Edits to a minibinder against tubulin-specific chaperone A

Target, tubulin-specific chaperone A from leotiomyceta (possibly one domain): MPSPSPLVIATGAVNRLLKEEASYHKELLAQEAEAKAQEEKIKSGQDDEDGNATYILKQHKMVVEQTRAVFKPLRDRINQAVEKLEDLVASEEKTGNASAEELANAKAALEKAKTEEI

Starting binder, 69 residues: SKEVILKLIKKTLKQIIKVKSKEELDKLIEILKILLKYHGIPGYSPRRAEFIKSAYKDPDFEQYIKDLL

Here is the predicted structure of the unmutated complex.
Amino acid sequence: MPSPSPLVIATGAVNRLLKEEASYHKELLAQEAEAKAQEEKIKSGQDDEDGNATYILKQHKMVVEQTRAVFKPLRDRINQAVEKLEDLVASEEKTGNASAEELANAKAALEKAKTEEI
Amino acid sequence: SKEVILKLIKKTLKQIIKVKSKEELDKLIEILKILLKYHGIPGYSPRRAEFIKSAYKDPDFEQYIKDLL
Repeated sequence: MPSPSPLVIATGAVNRLLKEEASYHKELLAQEAEAKAQEEKIKSGQDDEDGNATYILKQHKMVVEQTRAVFKPLRDRINQAVEKLEDLVASEEKTGNASAEELANAKAALEKAKTEEI
Repeated sequence: SKEVILKLIKKTLKQIIKVKSKEELDKLIEILKILLKYHGIPGYSPRRAEFIKSAYKDPDFEQYIKDLL
């Protein structure tokens, strides 16, 4: 197989990072649900007052905070990858070297990145 | 301590950049999973080890790992 072009590689990098962002959002929702479930156990009185339930809640909240911290640097990396891909699309449109399919895939990745921006 | 664990994570990522075989990668990924399991380090999730494993054959793998450092 021929080596993938810089355009194809940059397209893949954008799509990979967007998939990572979506996966972290799903992970965060699950972690938040676990923290909420632990809060409900405490409110219902299921804790025997030995303090373990409160400690467990603290651990759930720490995990939530760790995951929330992922999104800023991840969005910065997405923005960098998008900028690189935009430059390559402009260059390939000028030279005409990329196939119509490769260019369409690159533009689709850019559009997806813009619509998923938070 | 968080500083020691962060240092070990970065060392492991630098070793992953230089890996030459899948067997070496698998060993380093298992080490990375253990290090990432440790709580209290903002922005480092255990899921990252699986993303690195899935990206191993990508043409931009080295740059991908450097961006994590």

The site was mostly helical, running from the target's Pro4 and Ile9 past Arg16, Glu20, Ser23, Tyr24 and Glu27, and taking in the stretch from Gln59 to Arg77. The binder faced it mainly with its third and fourth helices and neighbouring loops. No binder was made or assayed, and all structures and outcomes here are computed.

Trial 1. After F51Y, the binder likely bound far more loosely. Phe51, in the binder's third helix, had packed against the target's Glu20, Ser23 and Tyr24, and the variant could not be placed reliably. Tyrosine adds only a hydroxyl, which suggested little room for extra bulk or polarity at the ring's tip.

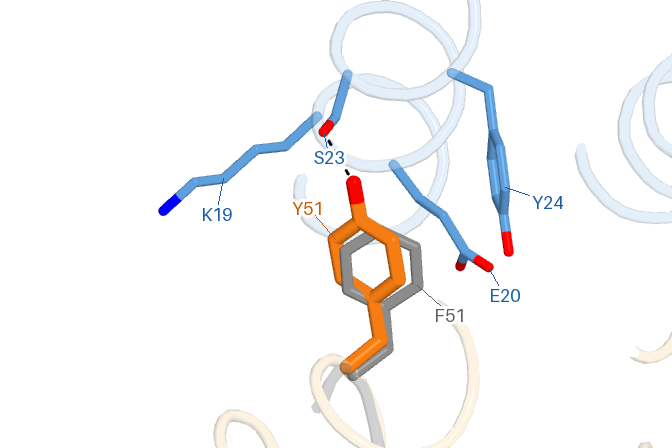
F51Y beside the target's Glu20, Ser23 and Tyr24, with the old side chain gray, the new one orange and target residues blue. Here and below, any dashes link polar atoms that lie close in one sampled model; the description keeps to bonds found in a majority of the models.

Trial 2. The sequence containing D67A was predicted to bind more loosely than the starting design, which remained the best so far. Asp67, in the binder's fourth helix, had only grazed the target's Arg77, and the alanine variant's position was uncertain. A negative charge near that arginine may have helped even without close contact.

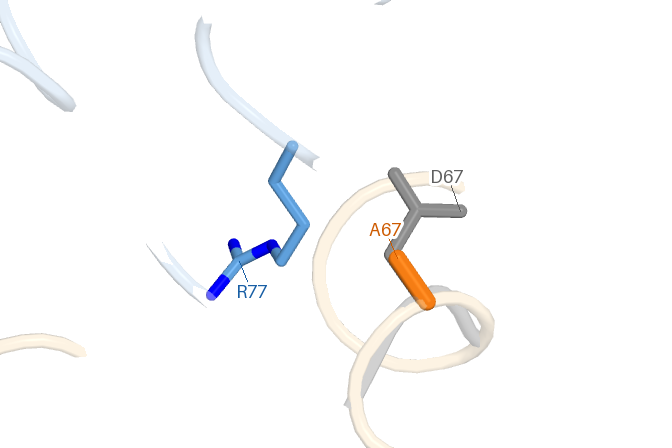
D67A with the target's Arg77.

Trial 3. With D58R and D60K, the binder was expected to grip the target much worse. Both loop aspartates had formed salt bridges with the target's Arg16, and Asp60 also lay against its Ile9. No dependable complex emerged. Positive charges facing an arginine probably brought repulsion, although neither edit was tried alone.

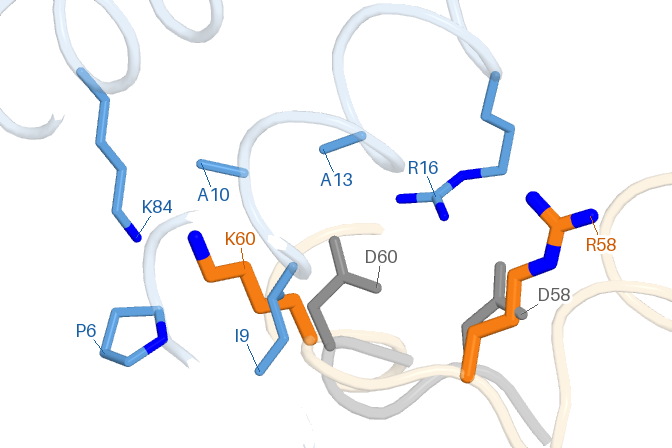
D58R and D60K near the target's Ile9, Ala13 and Arg16.

Trial 4. The variant with Y38F and R47K showed a large loss of predicted affinity. Tyr38, in the binder's second helix, had no regular target contact. Arg47, in the third, had hydrogen-bonded to the target's Ser23, leaned on Tyr24 and paired with Glu27. Lysine keeps the charge but not the flat guanidinium group. The variant had no clear placement, and either edit could have been responsible.

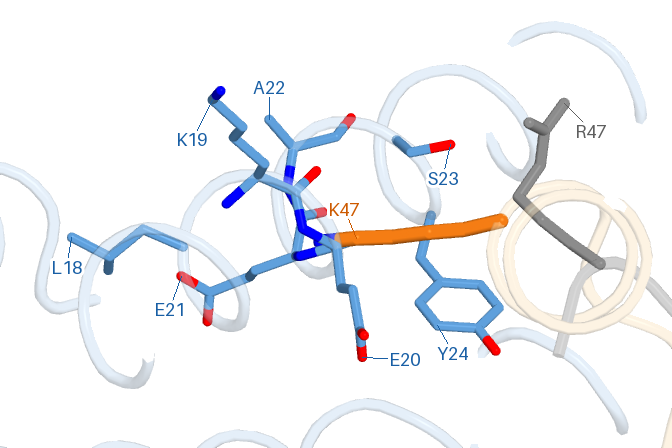
R47K near the target's Glu20, Ser23 and Tyr24.

Trial 5. After R48G, F51H and P59R, binding was likely far weaker, with no trustworthy arrangement on the target. Glycine removed a positive charge near the target's Arg77 but tends to destabilize helices. Histidine put a smaller, polar ring in place of Phe51, and arginine displaced the loop proline that had rested on the target's Pro4 and Ile9. Their effects could not be separated.

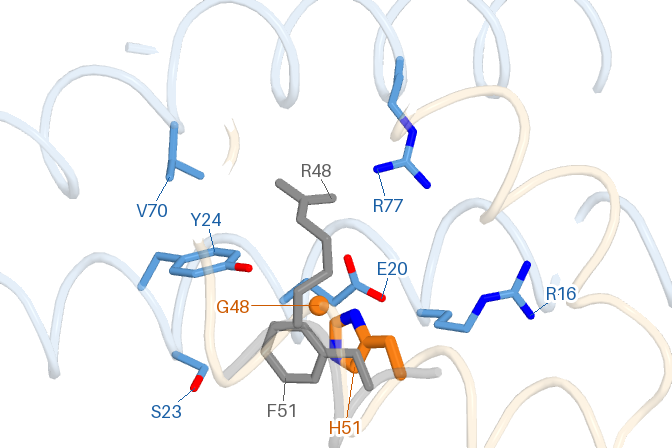
R48G and F51H among the target's Glu20, Ser23, Tyr24 and Arg77.

Trial 6. The sequence containing F51Y and D60G was computed to bind much more loosely, and its position was unresolved. Glycine removed the side chain that had met the target's Ile9 and Arg16. Because F51Y alone had already caused a large loss, the trial said little about the binder's Asp60.

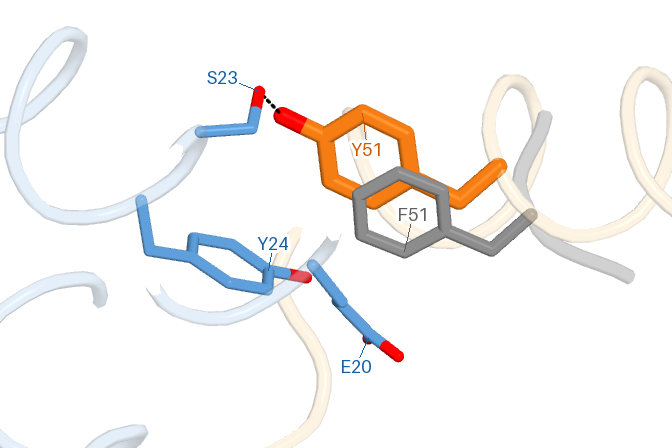
F51Y against the target's Glu20, Ser23 and Tyr24.

Trial 7. With G43S, the modelled grip was far worse. Gly43, in a binder loop, had lightly touched the target's Gln66, Ala69 and Val70, and the serine variant found no settled position. The loop may have needed a backbone shape that favors glycine, or had no space for a side chain.

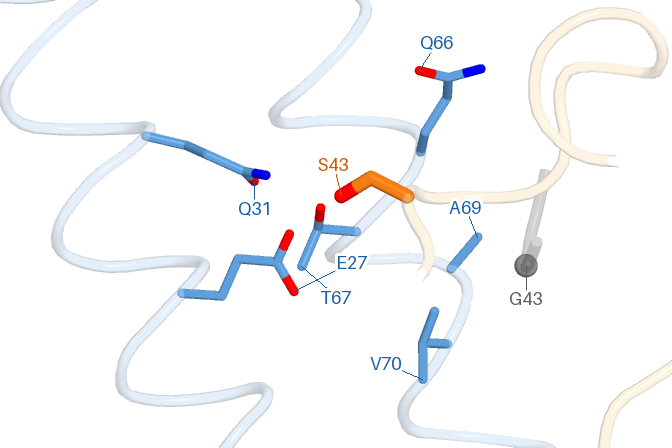
G43S near the target's Gln66, Ala69 and Val70.

Trial 8. The D58E variant roughly kept its predicted affinity and was not carried forward. The binder's Asp58 had formed a salt bridge with the target's Arg16, whereas the longer glutamate only brushed it. That bridge therefore seemed dispensable, at least with the negative charge retained and Asp60 still present.

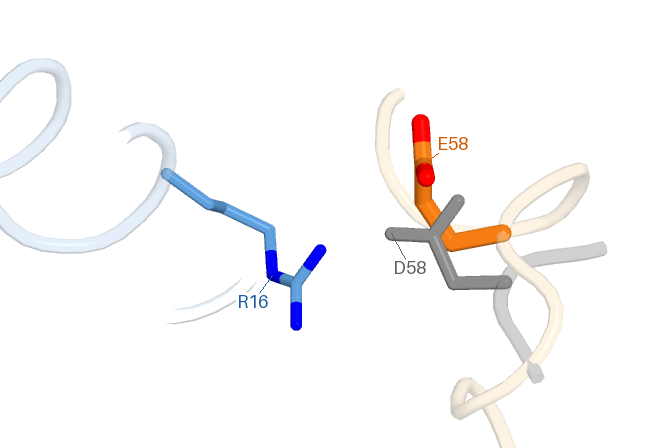
D58E with the target's Arg16.

Trial 9. After R48Q, the binder likely bound far more tightly, and this became the best design so far. Arg48, in the binder's third helix, had sat close to the like charge of the target's Arg77. Neutral Gln48 hydrogen-bonded to the target's Tyr24 through both side chain and backbone. Relief of repulsion and the new bonds plausibly both contributed.

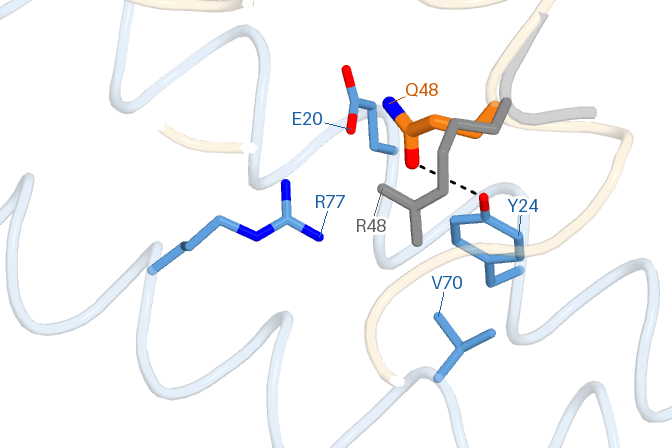
R48Q with the target's Tyr24 and Arg77.

Trial 10. The sequence containing G43H, A55R and P59M was predicted to bind far more loosely than the R48Q design, and gave no credible complex. Histidine added bulk where the binder's Gly43 had skimmed the target's Ala69, Val70 and Pro73. Arg55 brought positive charge where alanine had just reached the target's Arg16, and methionine replaced the proline lying on its Pro4 and Ile9. Any of these could have hurt.

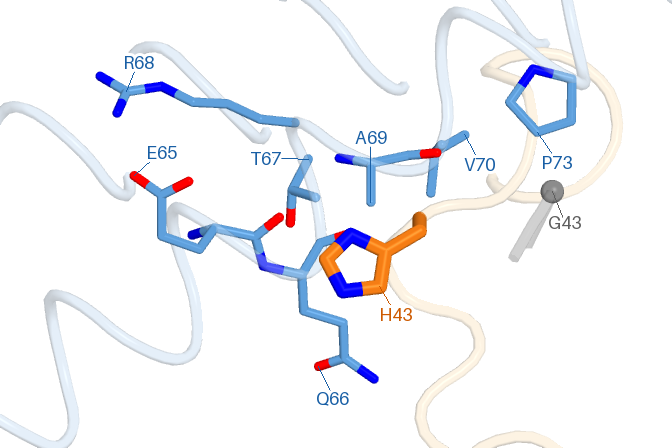
G43H near the target's Ala69, Val70 and Pro73.

Trial 11. With I41V, the binder was expected to grip better, and the edit joined R48Q in the best design so far. Ile41, in a binder loop, had made no lasting target contact, and the smaller valine touched the target's Gln66 only faintly. So light a contact did not explain the gain.

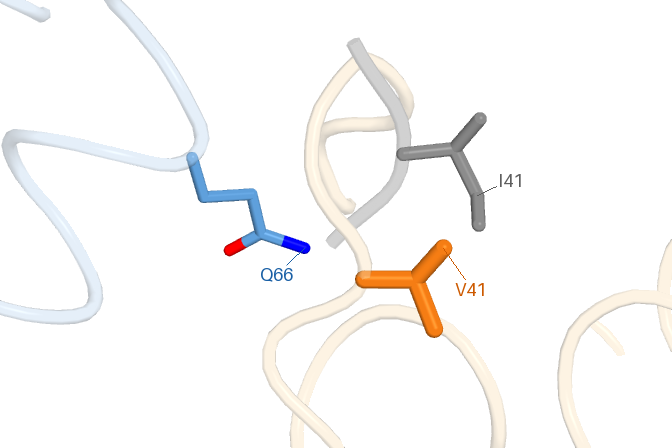
I41V with the target's Gln66.

Trial 12. The L36P variant lost much of its computed affinity. The backbone of Leu36, in the binder's second helix, had hydrogen-bonded to the target's Gln66, which proline scarcely reached. The binder's Gln48 also lost a hydrogen bond to the target's Tyr24, while its Leu68 settled against Arg77. These distant changes suggested that proline shifted the binder's seating in this sequence.

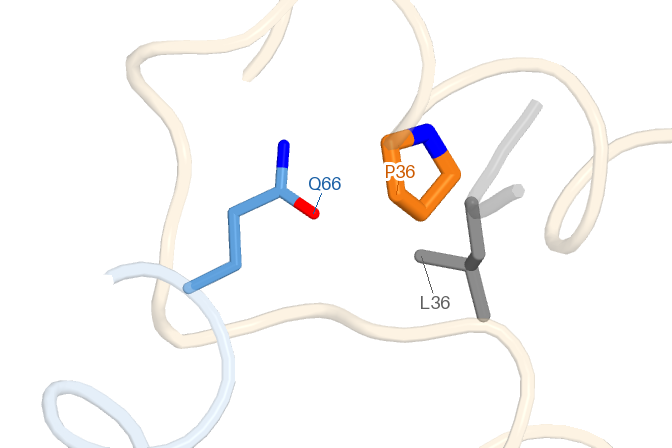
L36P with the target's Gln66.

Trial 13. After F51R and L68E, the binder likely bound far more loosely and could not be positioned with confidence. Arginine replaced the ring lying on the target's Glu20, Ser23 and Tyr24 with a flexible, charged chain. Glutamate replaced a fourth-helix leucine at the fringe of the target's Arg77. Both offered opposite charges to nearby target residues, but these apparently did not make up for the hydrophobic side chains removed.

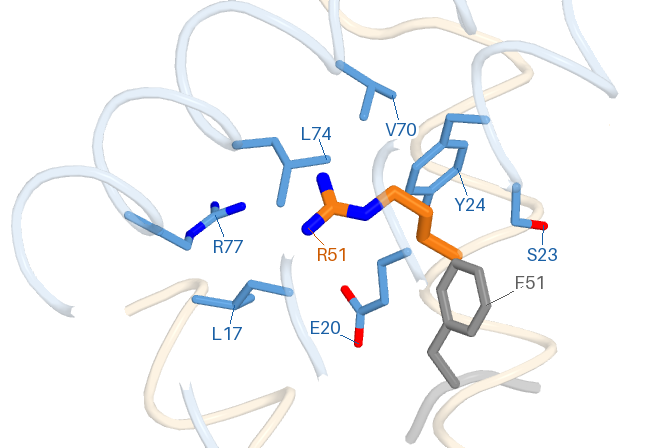
F51R among the target's Glu20, Ser23, Tyr24 and Arg77.

Trial 14. The sequence containing F51L was predicted to bind much more weakly, with no well-defined placement. Leucine is hydrophobic but lacks the flat face that the binder's Phe51 had laid against the target's Glu20, Ser23 and Tyr24. Together with F51Y, this suggested that the spot required both an aromatic shape and a nonpolar tip.

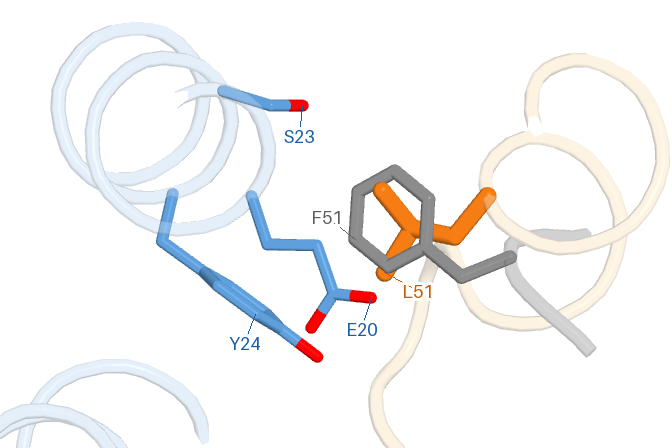
F51L against the target's Glu20, Ser23 and Tyr24.

Trial 15. With Y64F, the modelled grip was much worse. Tyr64, in the binder's fourth helix, had packed against the target's Arg16 and Glu20 and hydrogen-bonded to Glu20. The variant lacked only the hydroxyl, yet its placement was unreliable, so that bond was probably an important anchor.

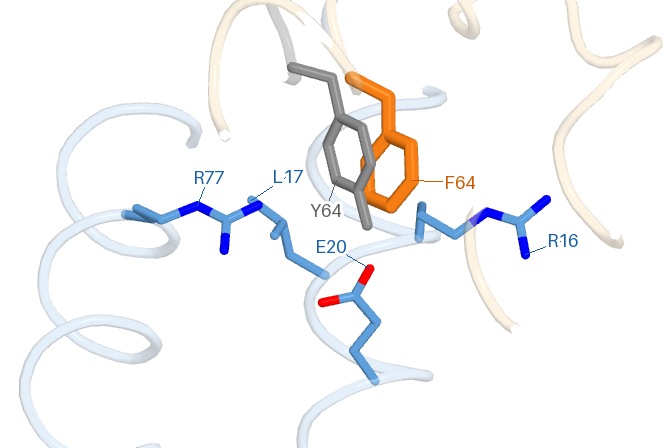
Y64F with the target's Arg16 and Glu20.

Trial 16. The variant with G40P and S45T gained predicted affinity and became the best design so far. In the binder's loop, Gly40 had hardly reached the target's Gln66, whereas proline packed against Met62 and Gln66. Thr45 kept serine's contact with the target's Tyr24, added a hydrogen bond to it and also met Gln66. The binder's Gly43 gained a backbone-to-backbone hydrogen bond with Gln66, while its Arg47 lost the bond to Ser23. A stiffer, fuller loop may have fitted better, but neither edit was isolated.

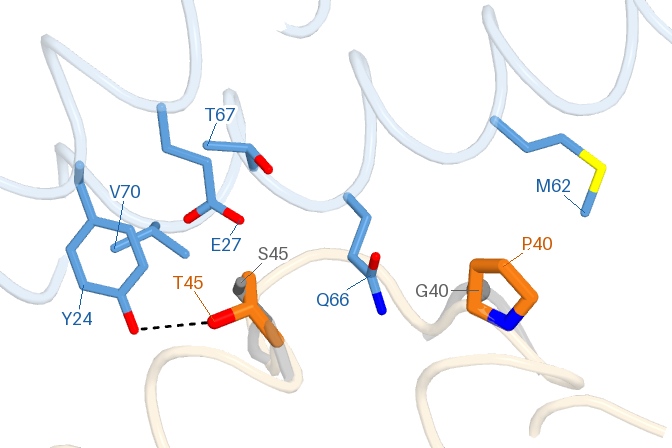
G40P and S45T with the target's Tyr24, Met62 and Gln66.

Trial 17. After R47Q and D60E, binding was likely far weaker, and the complex was poorly defined. The binder's Arg47 had rested on the target's Tyr24 and Glu27 and formed a salt bridge with Glu27, which glutamine cannot do. Glu60 kept aspartate's charge but lengthened the side chain beside the target's Ile9 and Arg16. The loss could not be assigned to either edit.

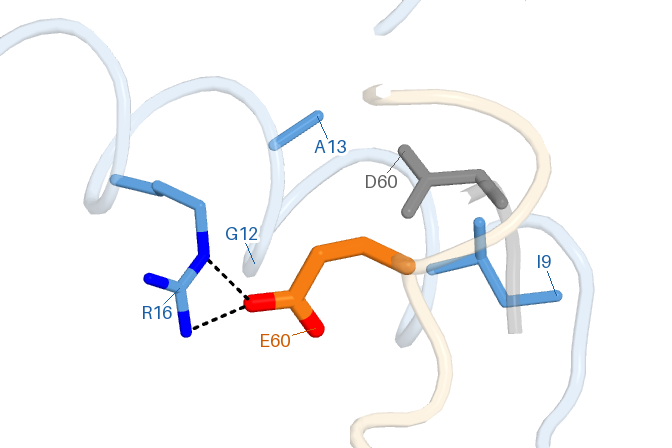
D60E near the target's Ile9 and Arg16.

Trial 18. The sequence containing L8I, L36P and R47L was predicted to bind more tightly, and all three edits were kept. Position 8, in the binder's first helix, had no steady target contact before or after. Leu47 gave up the salt bridge to the target's Glu27 but packed along Ser23, Tyr24 and Glu27, suggesting that nonpolar contact could stand in for charge. Unlike in trial 12, Pro36 preserved the backbone hydrogen bond to the target's Gln66, so its effect seemed to depend on the surrounding sequence. The binder's Gln48 lost its backbone bond to Tyr24. No single edit could be credited.

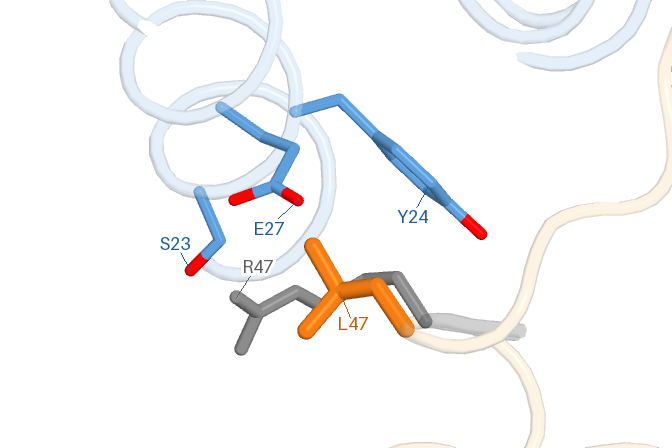
R47L against the target's Ser23, Tyr24 and Glu27.

The best design overall came from trial 18 and carried L8I, L36P, G40P, I41V, S45T, R47L and R48Q. Its interface was modelled with confidence, and its predicted binding was far stronger than that of the starting design.

Final binder: SKEVILKIIKKTLKQIIKVKSKEELDKLIEILKILPKYHPVPGYTPLQAEFIKSAYKDPDFEQYIKDLL

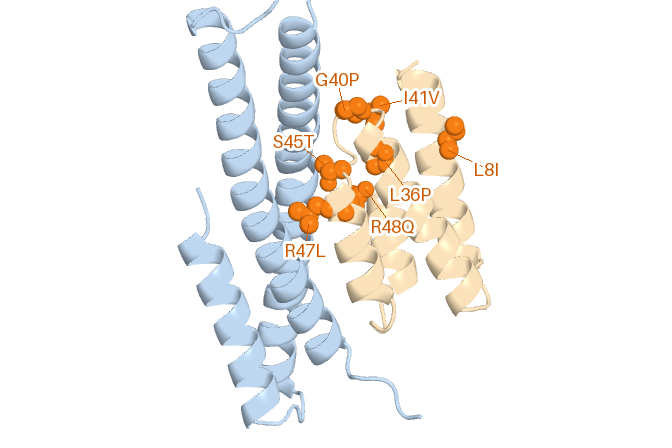
The whole final complex, with the target pale blue, the binder pale orange and side chains that differ from the start as orange spheres.

Against this target, the predictions favored phenylalanine at binder position 51, lying on the target's Glu20, Ser23 and Tyr24, and tyrosine at 64, with its hydroxyl bonded to Glu20. Near the target's Arg77, they favored neutral glutamine over arginine at 48 and aspartate over alanine at 67. Either acidic residue served at 58 beside the target's Arg16. Pro59 and Asp60 covered the target's Pro4, Ile9 and Arg16, although they were changed only alongside other edits.

Around the target's Gln66, the predictions favored backbone hydrogen bonds from binder positions 36, 43 and 44, with glycine at 43, valine at 41, and Pro40 and Thr45 together supplying compact packing. Leucine at 47 suited the surface around the target's Tyr24, as part of a combined change. The predictions argued against replacing Phe51 or Tyr64 even with close relatives, adding a side chain at 43, placing positive charge opposite the target's Arg16 or Arg77, and introducing Pro36 without its accompanying edits.